The target was a cytochrome c domain-containing protein from Alphaproteobacteria.

Target sequence: MMDKLRSFVVLAAVALGAGAVEAQEFPEGEKIYQKVCRNCHGPKARGVGSFPKLVGFSAEYLADRLKQYRAGETVGPNSALMKPVSVKLSDEEIQDLAGYVANTFP

Starting nanobody sequence, numbered sequentially: EVQLVESGGGLVQAGGSLGLSCSASGLTGDPWAMGWYRQAPGKQREFVARIFGGGITDYADTVKGRFTISRDNAKNTVYLQMNSLKPEDTAVYYCSSRDDDDNEYWGQGTLVTVSS

Structure prediction before any mutation:
């Protein structure tokens, strides 16, 4: 009985899980952040004054917020400043940007 | 080693104008934000104006339309043009800068006195 369960000890496959540890890269999101977003949210995404931090948010939250700004929605006091930044972003660019910020500034 | 030096403070009549400048030295790169704060006697230091490396500006409501912040990146200098001054603008004005590592630096302050 227990010896049959030792066969799933072939968790040796776990030892082969090296491929599961790769970090996701966001090259377009990084470019956009460094050229545009950093100017107001900062090099560490900590914000300043009325310009909010982006640290500690999920990629899903950030992507949804960017889509709201692109659509012209008002979600806070400085929403109007985000519209010119976001209106040219494609869905793919939004996903990459949100992933970059969430992964780089957890 | 980083130093911010304010200049341009002084005595001015209500309704008058005054220009402040702040020179930064010892920086290792272009600051991503520079700004002005002020502190009146017995009050907390308050935000006045900020300018970002891309030229976007932000102002406290109490100074909008009267004050203009600008910067000269080649000189690492930030300016505050203050117009239509009121006695309530009397304060020590402090320059601030944030570098690429998000370290914040402050100047010694310059006194602005607006008499009625």
């Amino acid at each position: 009985m227990m010896d049959k369960l030792r066969s799933f000890v072939v968790l040796a496959a776990v030892a082969l899980g090296a491929g599961a540890v790769e970090a996701q890269e966001f090259p377009e999101g990084e470019k956009i952040y460094q050229k545009v977003c950093r100017n107001c949210h900062g090099p560490k995404a900590r914000g300043v004054g009325s310009f909010p931090k982006l640290v500690g948010f999920s990629a899903e939250y950030l992507a949804d917020r960017l889509k709201q700004y692109r659509a012209g929605e008002t979600v806070g006091p400085n929403s109007a400043l985000m519209k010119p930044v976001s209106v040219k972003l494609s869905d793919e660019e939004i996903q990459d940007l949100a992933g970059y910020v969430a992964n780089t500034f957890p | 080693e980083v130093q911010l030096v304010e200049s341009g403070g002084g005595l001015v009549q209500a309704g008058g104008s005054l220009g402040l400048s702040c020179s930064a030295s010892g920086l290792t790169g272009d600051p991503w934000a520079m700004g002005w704060y002020r502190q009146a006697p017995g009050k907390q230091r308050e935000f006045v104006a900020r300018i970002f490396g891309g030229g976007i500006t932000d102002y406290a409501d109490t100074v909008k339309g009267r004050f203009t912040i600008s910067r000269d990146n080649a000189k690492n200098t930030v300016y505050l043009q203050m117009n239509s001054l009121k006695p309530e603008d009397t304060a020590v004005y402090y320059c601030s800068s944030r570098d690429d590592d998000d370290n914040e630096y402050w100047g010694q302050g310059t006194l602005v006195t607006v008499s009625s």

All structures and binding outcomes were computed predictions, not measurements.

## Mutant 1: W32L, F52Q, D101W

Combining W32L, F52Q and D101W gave a mutant that ranked far lower than its parent, the starting design. Binder Trp32 (CDR1) had lain against target Cys40, His41, Gly42, Pro43 and Val48, and binder Phe52 (CDR2) against target Asn39, Cys40, Val48 and Phe51. Asp101 (CDR3) had only grazed target Lys44. The mutant could not be placed reliably. Losing both aromatic surfaces was a plausible cause, although no substitution was isolated.

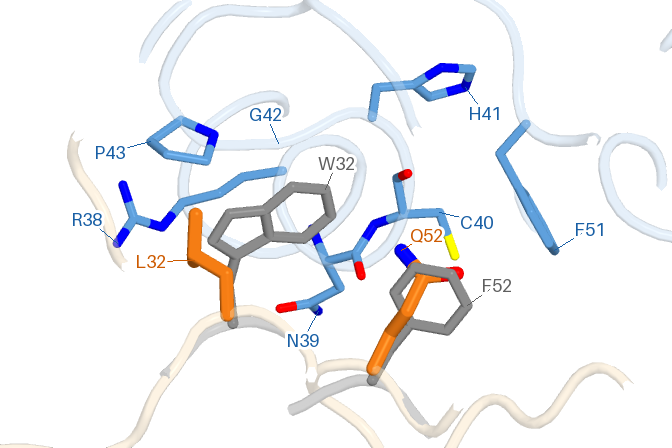
W32L and F52Q overlaid on the parent's pose near target Cys40, Pro43 and Phe51, with old side chains gray, new ones orange and target residues blue. Only one of the repeated predictions is pictured each time, with dashes for its possible hydrogen bonds; only those that persist from model to model count as bonds in the text.

## Mutant 2: G54L, D58T, D102A

With G54L, D58T and D102A, the modelled interaction became much weaker, and the binding mode was uncertain. Binder Asp58 (CDR2) had hydrogen-bonded to target Ser50 and contacted Phe51, which threonine may have been unable to reproduce. Gly54 (CDR2) had brushed target Asn39, and Asp102 (CDR3) target Pro43, Lys44 and Arg46, so either position could also have contributed.

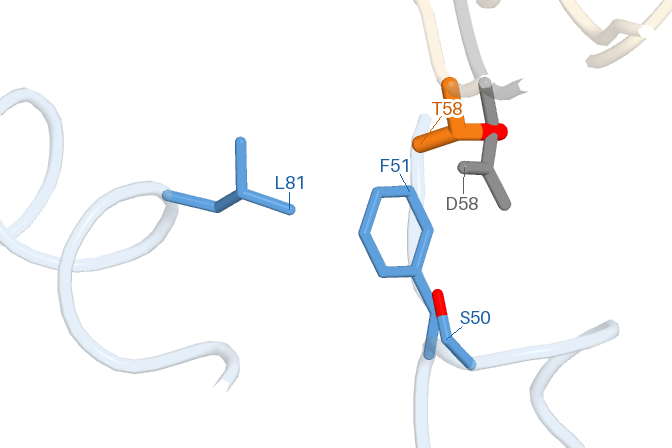
D58T beside target Ser50, Phe51 and Leu81.

## Mutant 3: R98W, D101W

The CDR3 pair R98W and D101W ranked far below the parent. Binder Arg98 had rested against target Val48, with binder Asp101 at the edge of target Lys44. Two bulky indoles may have been difficult to accommodate, but no dependable complex emerged to show this.

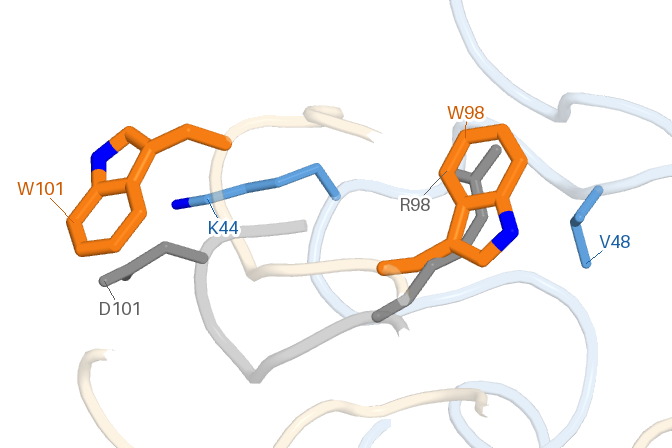
R98W and D101W near target Lys44 and Val48.

## Mutant 4: R98L, D100N

R98L with D100N left the rank essentially unchanged, and the parent was retained. Leucine preserved the contact with target Val48, suggesting that aliphatic carbon sufficed there. At CDR3 position 100, a salt bridge to target Arg38 became a hydrogen bond, so a neutral polar partner appeared adequate in this combination.

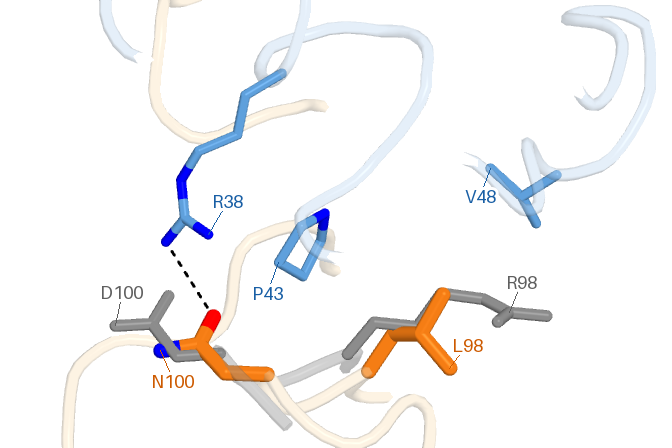
R98L and D100N with target Arg38, Pro43 and Val48.

## Mutant 5: D102L

D102L alone greatly weakened the modelled interaction, leaving no reliable placement. The marginal contacts of binder Asp102 with target Pro43, Lys44 and Arg46 did not explain so large an effect. One inference was that this basic stretch favored a nearby carboxylate over a hydrophobic group.

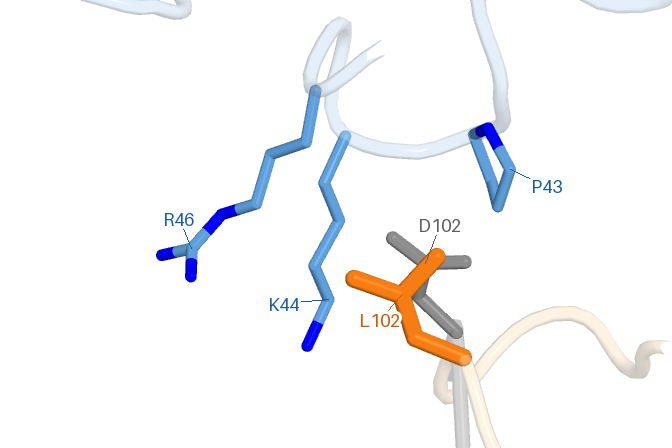
D102L near target Pro43, Lys44 and Arg46.

## Mutant 6: D101S

The D101S mutant ranked about level with the parent and was not carried forward. Serine, like aspartate, only skimmed target Lys44, suggesting that the charge at this binder position contributed little.

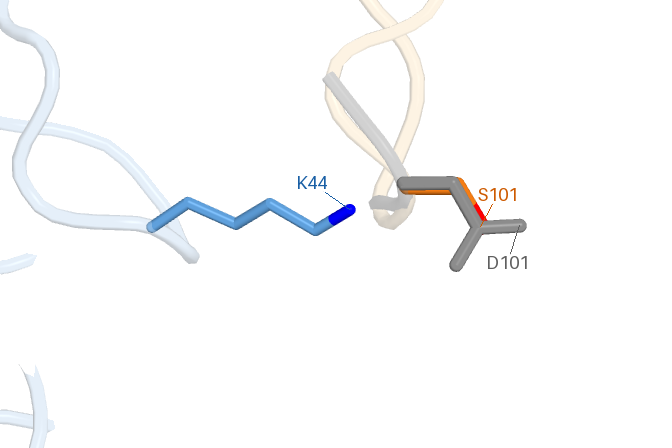
D101S beside target Lys44.

## Mutant 7: T28I

T28I in CDR1 made no appreciable difference to the rank and was not kept. Neither threonine nor isoleucine engaged the target consistently, as expected for a position outside the interface.

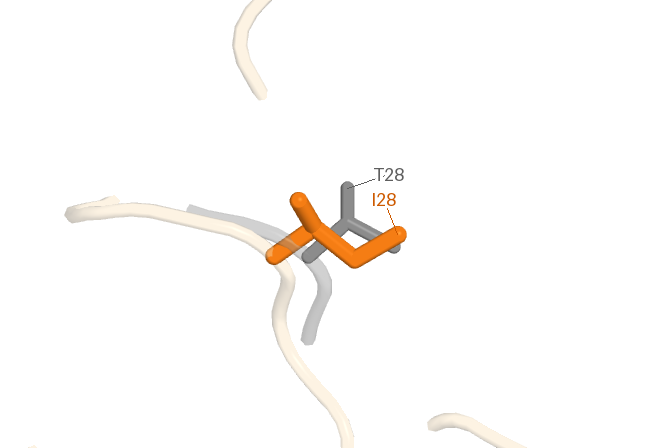
T28I, with no target residue close enough to be drawn.

## Mutant 8: R50V, R98S

Together, R50V and R98S lowered the rank. Binder Arg50 (CDR2) and Arg98 had both leaned on target Val48. Shorter side chains may have left that valine less covered, although the mutant's orientation was too uncertain to confirm this or separate the substitutions.

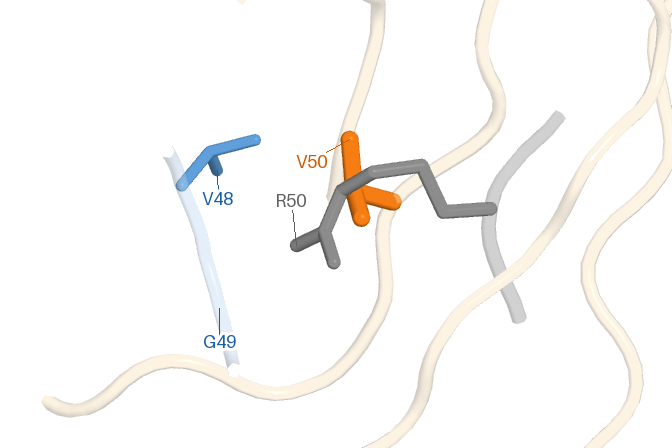
R50V near target Val48 and Gly49.

## Mutant 9: F52E, D58W

F52E and D58W made the modelled interaction far weaker, with no well-defined complex. Glutamate put a charge where binder Phe52 had met target Cys40, Val48 and Phe51, a largely nonpolar patch. Tryptophan replaced the carboxylate that had bonded to target Ser50. Either mismatch could have accounted for the decline.

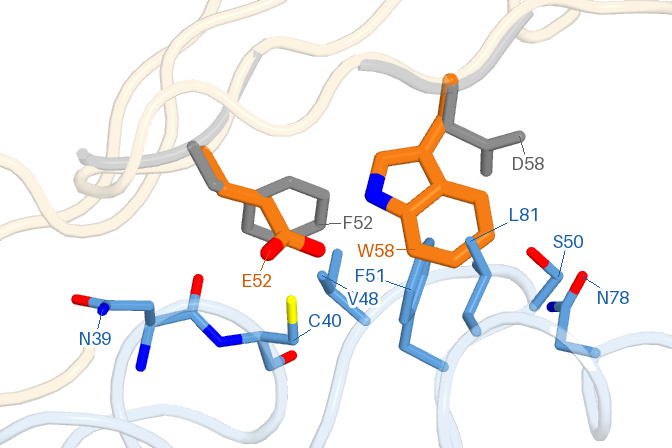
F52E and D58W overlaid on the parent's pose near target Cys40, Val48, Ser50 and Phe51.

## Mutant 10: W32Q, R98K

The mutant carrying W32Q and R98K ranked much lower and could not be positioned with confidence. Lysine conserved the charge of binder Arg98, whereas glutamine removed the broad ring covering target Cys40 through Pro43 and Val48. Loss of Trp32 seemed the likelier cause, consistent with mutant 1, but neither mutant tested it alone.

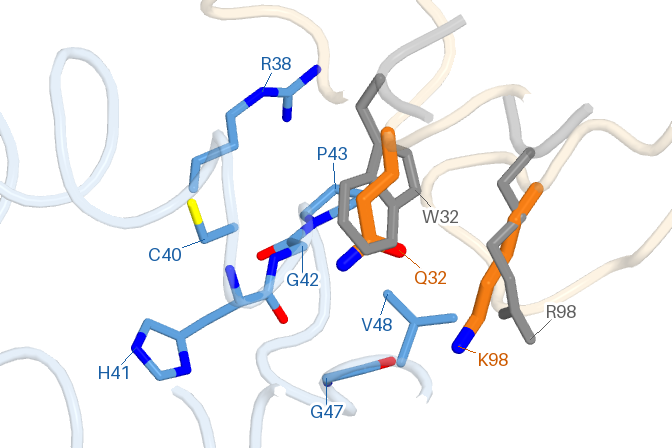
W32Q and R98K overlaid on the parent's pose near target Cys40, His41, Pro43 and Val48.

## Mutant 11: F52L, G54L

The mutant combining F52L and G54L ranked higher and became the parent. Binder Leu52 kept contact with target Cys40, Val48 and Phe51 but gave up Asn39. Binder Leu54 now lay against that asparagine, which glycine had scarcely reached. The leucines apparently shared the surface effectively, although neither could be credited alone. Leu54 had also been present in mutant 2, suggesting that the accompanying substitutions mattered to that decline.

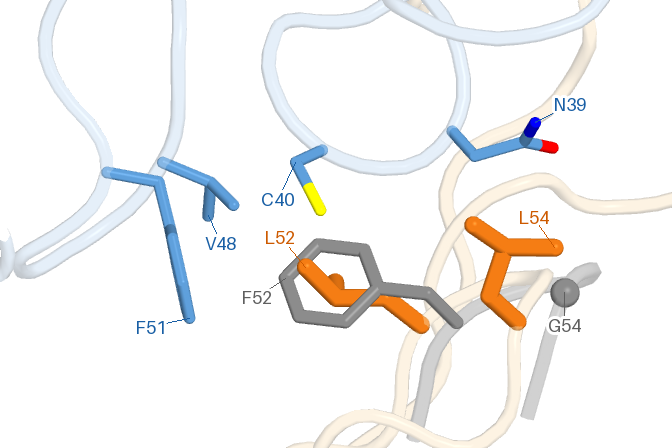
F52L and G54L with target Asn39, Cys40, Val48 and Phe51.

## Mutant 12: L52G, G53R, I56L

Introducing L52G, G53R and I56L into CDR2 sharply lowered the rank and left the binding mode unresolved. Glycine removed the side chain facing target Cys40, Val48 and Phe51, while arginine added bulk and charge near target Asn39. I56L reshaped a residue that had contacted target Cys40 and Phe51. Lost packing and crowding were both possible explanations.

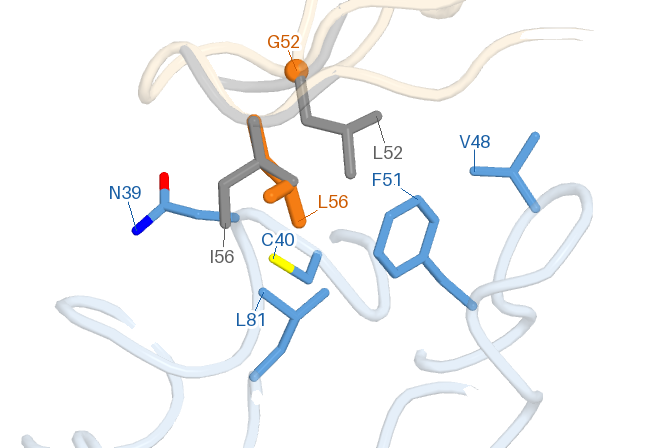
L52G and I56L overlaid on the parent's pose near target Cys40, Val48 and Phe51.

## Mutant 13: A33V, D58E, D99S

With A33V, D58E and D99S, the modelled interaction grew stronger, and all three were carried forward. Binder Glu58 retained the contacts with target Ser50 and Phe51 and added a hydrogen bond to the Ser50 backbone, plausibly through its longer reach. Val33 (CDR1) made no persistent contact, and Ser99 (CDR3) only grazed target Pro43, like the residues they replaced.

Elsewhere, binder Arg98 exchanged its contact with target Val48 for a hydrogen bond to the Gly47 backbone. Binder Trp32 also reached target Gly47, and binder Asp102 settled against target Pro43. The gain may therefore have reflected a broader adjustment and could not be assigned to one substitution.

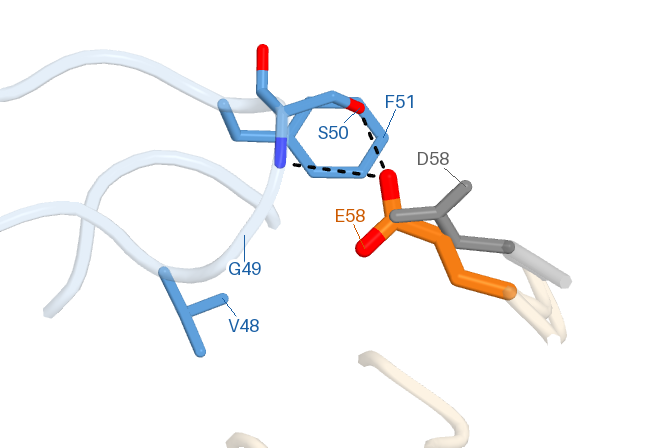
D58E beside target Val48, Gly49, Ser50 and Phe51.

## Mutant 14: E58F

E58F ranked far lower than the new parent. Phenylalanine still met target Phe51, but the hydrogen bonds to target Ser50 disappeared, as did the bond from binder Arg98 to target Gly47. Nonpolar contact apparently could not replace polar anchoring at this position.

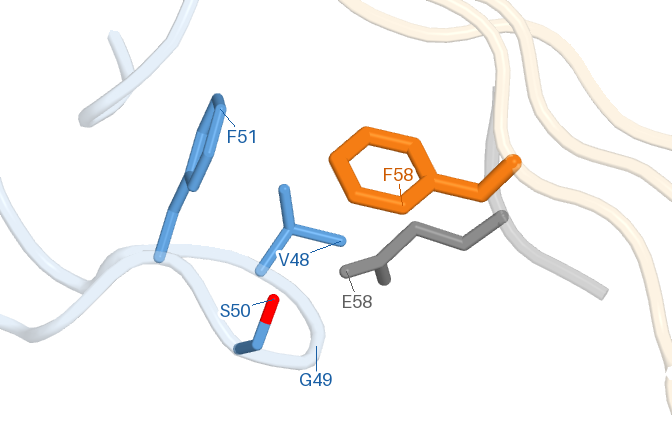
E58F near target Ser50 and Phe51.

## Mutant 15: L54I

L54I strengthened the modelled interaction and was incorporated into the parent. Both isomers rested against target Asn39, so the contacts did not explain the difference. The β-branched side chain may have fitted more closely or restrained CDR2.

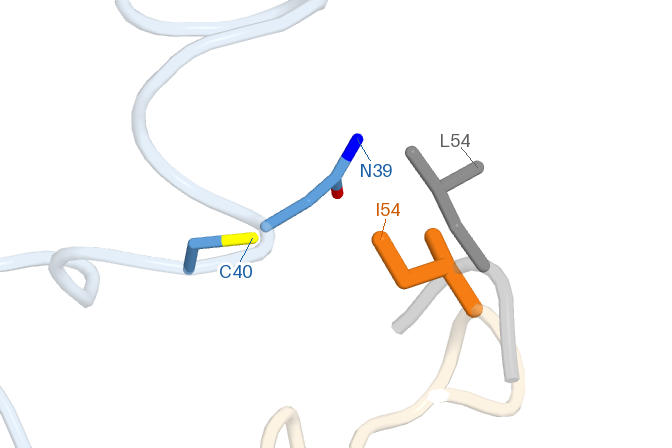
L54I beside target Asn39 and Cys40.

## Mutant 16: L52I

L52I weakened the modelled interaction considerably and was not retained. In this parent, binder Leu52 contacted target Cys40 and Phe51, whereas isoleucine met Val48 and Phe51. Binder Val33 also gained contact with target Val48, but binder Ile54 lost target Asn39. Branching nearer the backbone may have displaced CDR2 from target Asn39 and Cys40.

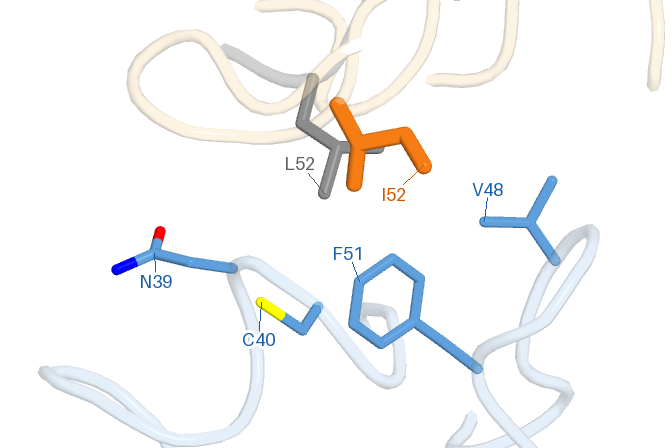
L52I with target Asn39, Cys40, Val48 and Phe51.

## Final design and predicted preferences

The best design was mutant 15, which ranked far higher than the start and carried A33V, F52L, G54I, D58E and D99S.

Final sequence: EVQLVESGGGLVQAGGSLGLSCSASGLTGDPWVMGWYRQAPGKQREFVARILGIGITEYADTVKGRFTISRDNAKNTVYLQMNSLKPEDTAVYYCSSRSDDDNEYWGQGTLVTVSS

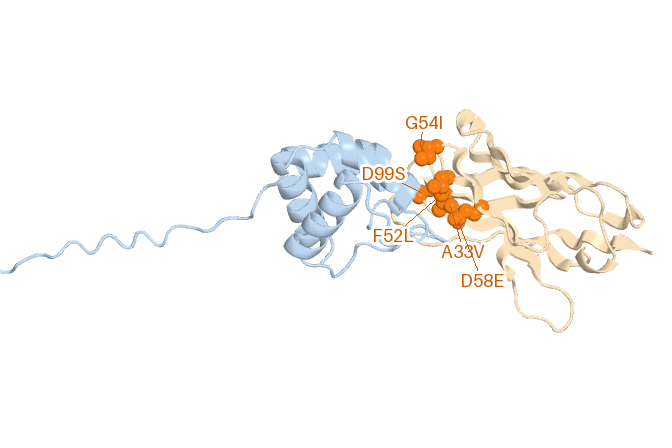
The final complex, with the target pale blue, the binder pale orange and side chains differing from the start as orange spheres.

The confidently predicted interface covered helical target residues Arg38 to His41 and the following loop through Phe51. At its center, the predictions favored nonpolar side chains of particular shapes: binder Trp32 across target Cys40 to Pro43, Gly47 and Val48; Leu52 against target Cys40 and Phe51; and Ile54 against target Asn39. Binder Arg50 and Ile56 added packing against target Val48 and Phe51, respectively, although neither was varied alone.

Around this core, the predictions favored polar partners. Binder Glu58 hydrogen-bonded to target Ser50, and binder Asp102 formed a salt bridge and a backbone hydrogen bond with target Arg46. Binder Arg98 bonded to the target Gly47 backbone despite the nearby like charge of Arg46. Binder Asp100 paired with target Arg38, although Asn100 with Leu98 was tolerated in the starting design, as were the individual substitutions T28I and D101S.

The predictions most clearly disfavored phenylalanine at binder position 58, leucine at 102 and isoleucine at 52. Combined substitutions argued more tentatively against replacing Trp32, placing glycine or a polar residue at 52, shortening both Arg50 and Arg98, or introducing tryptophans at 98 and 101.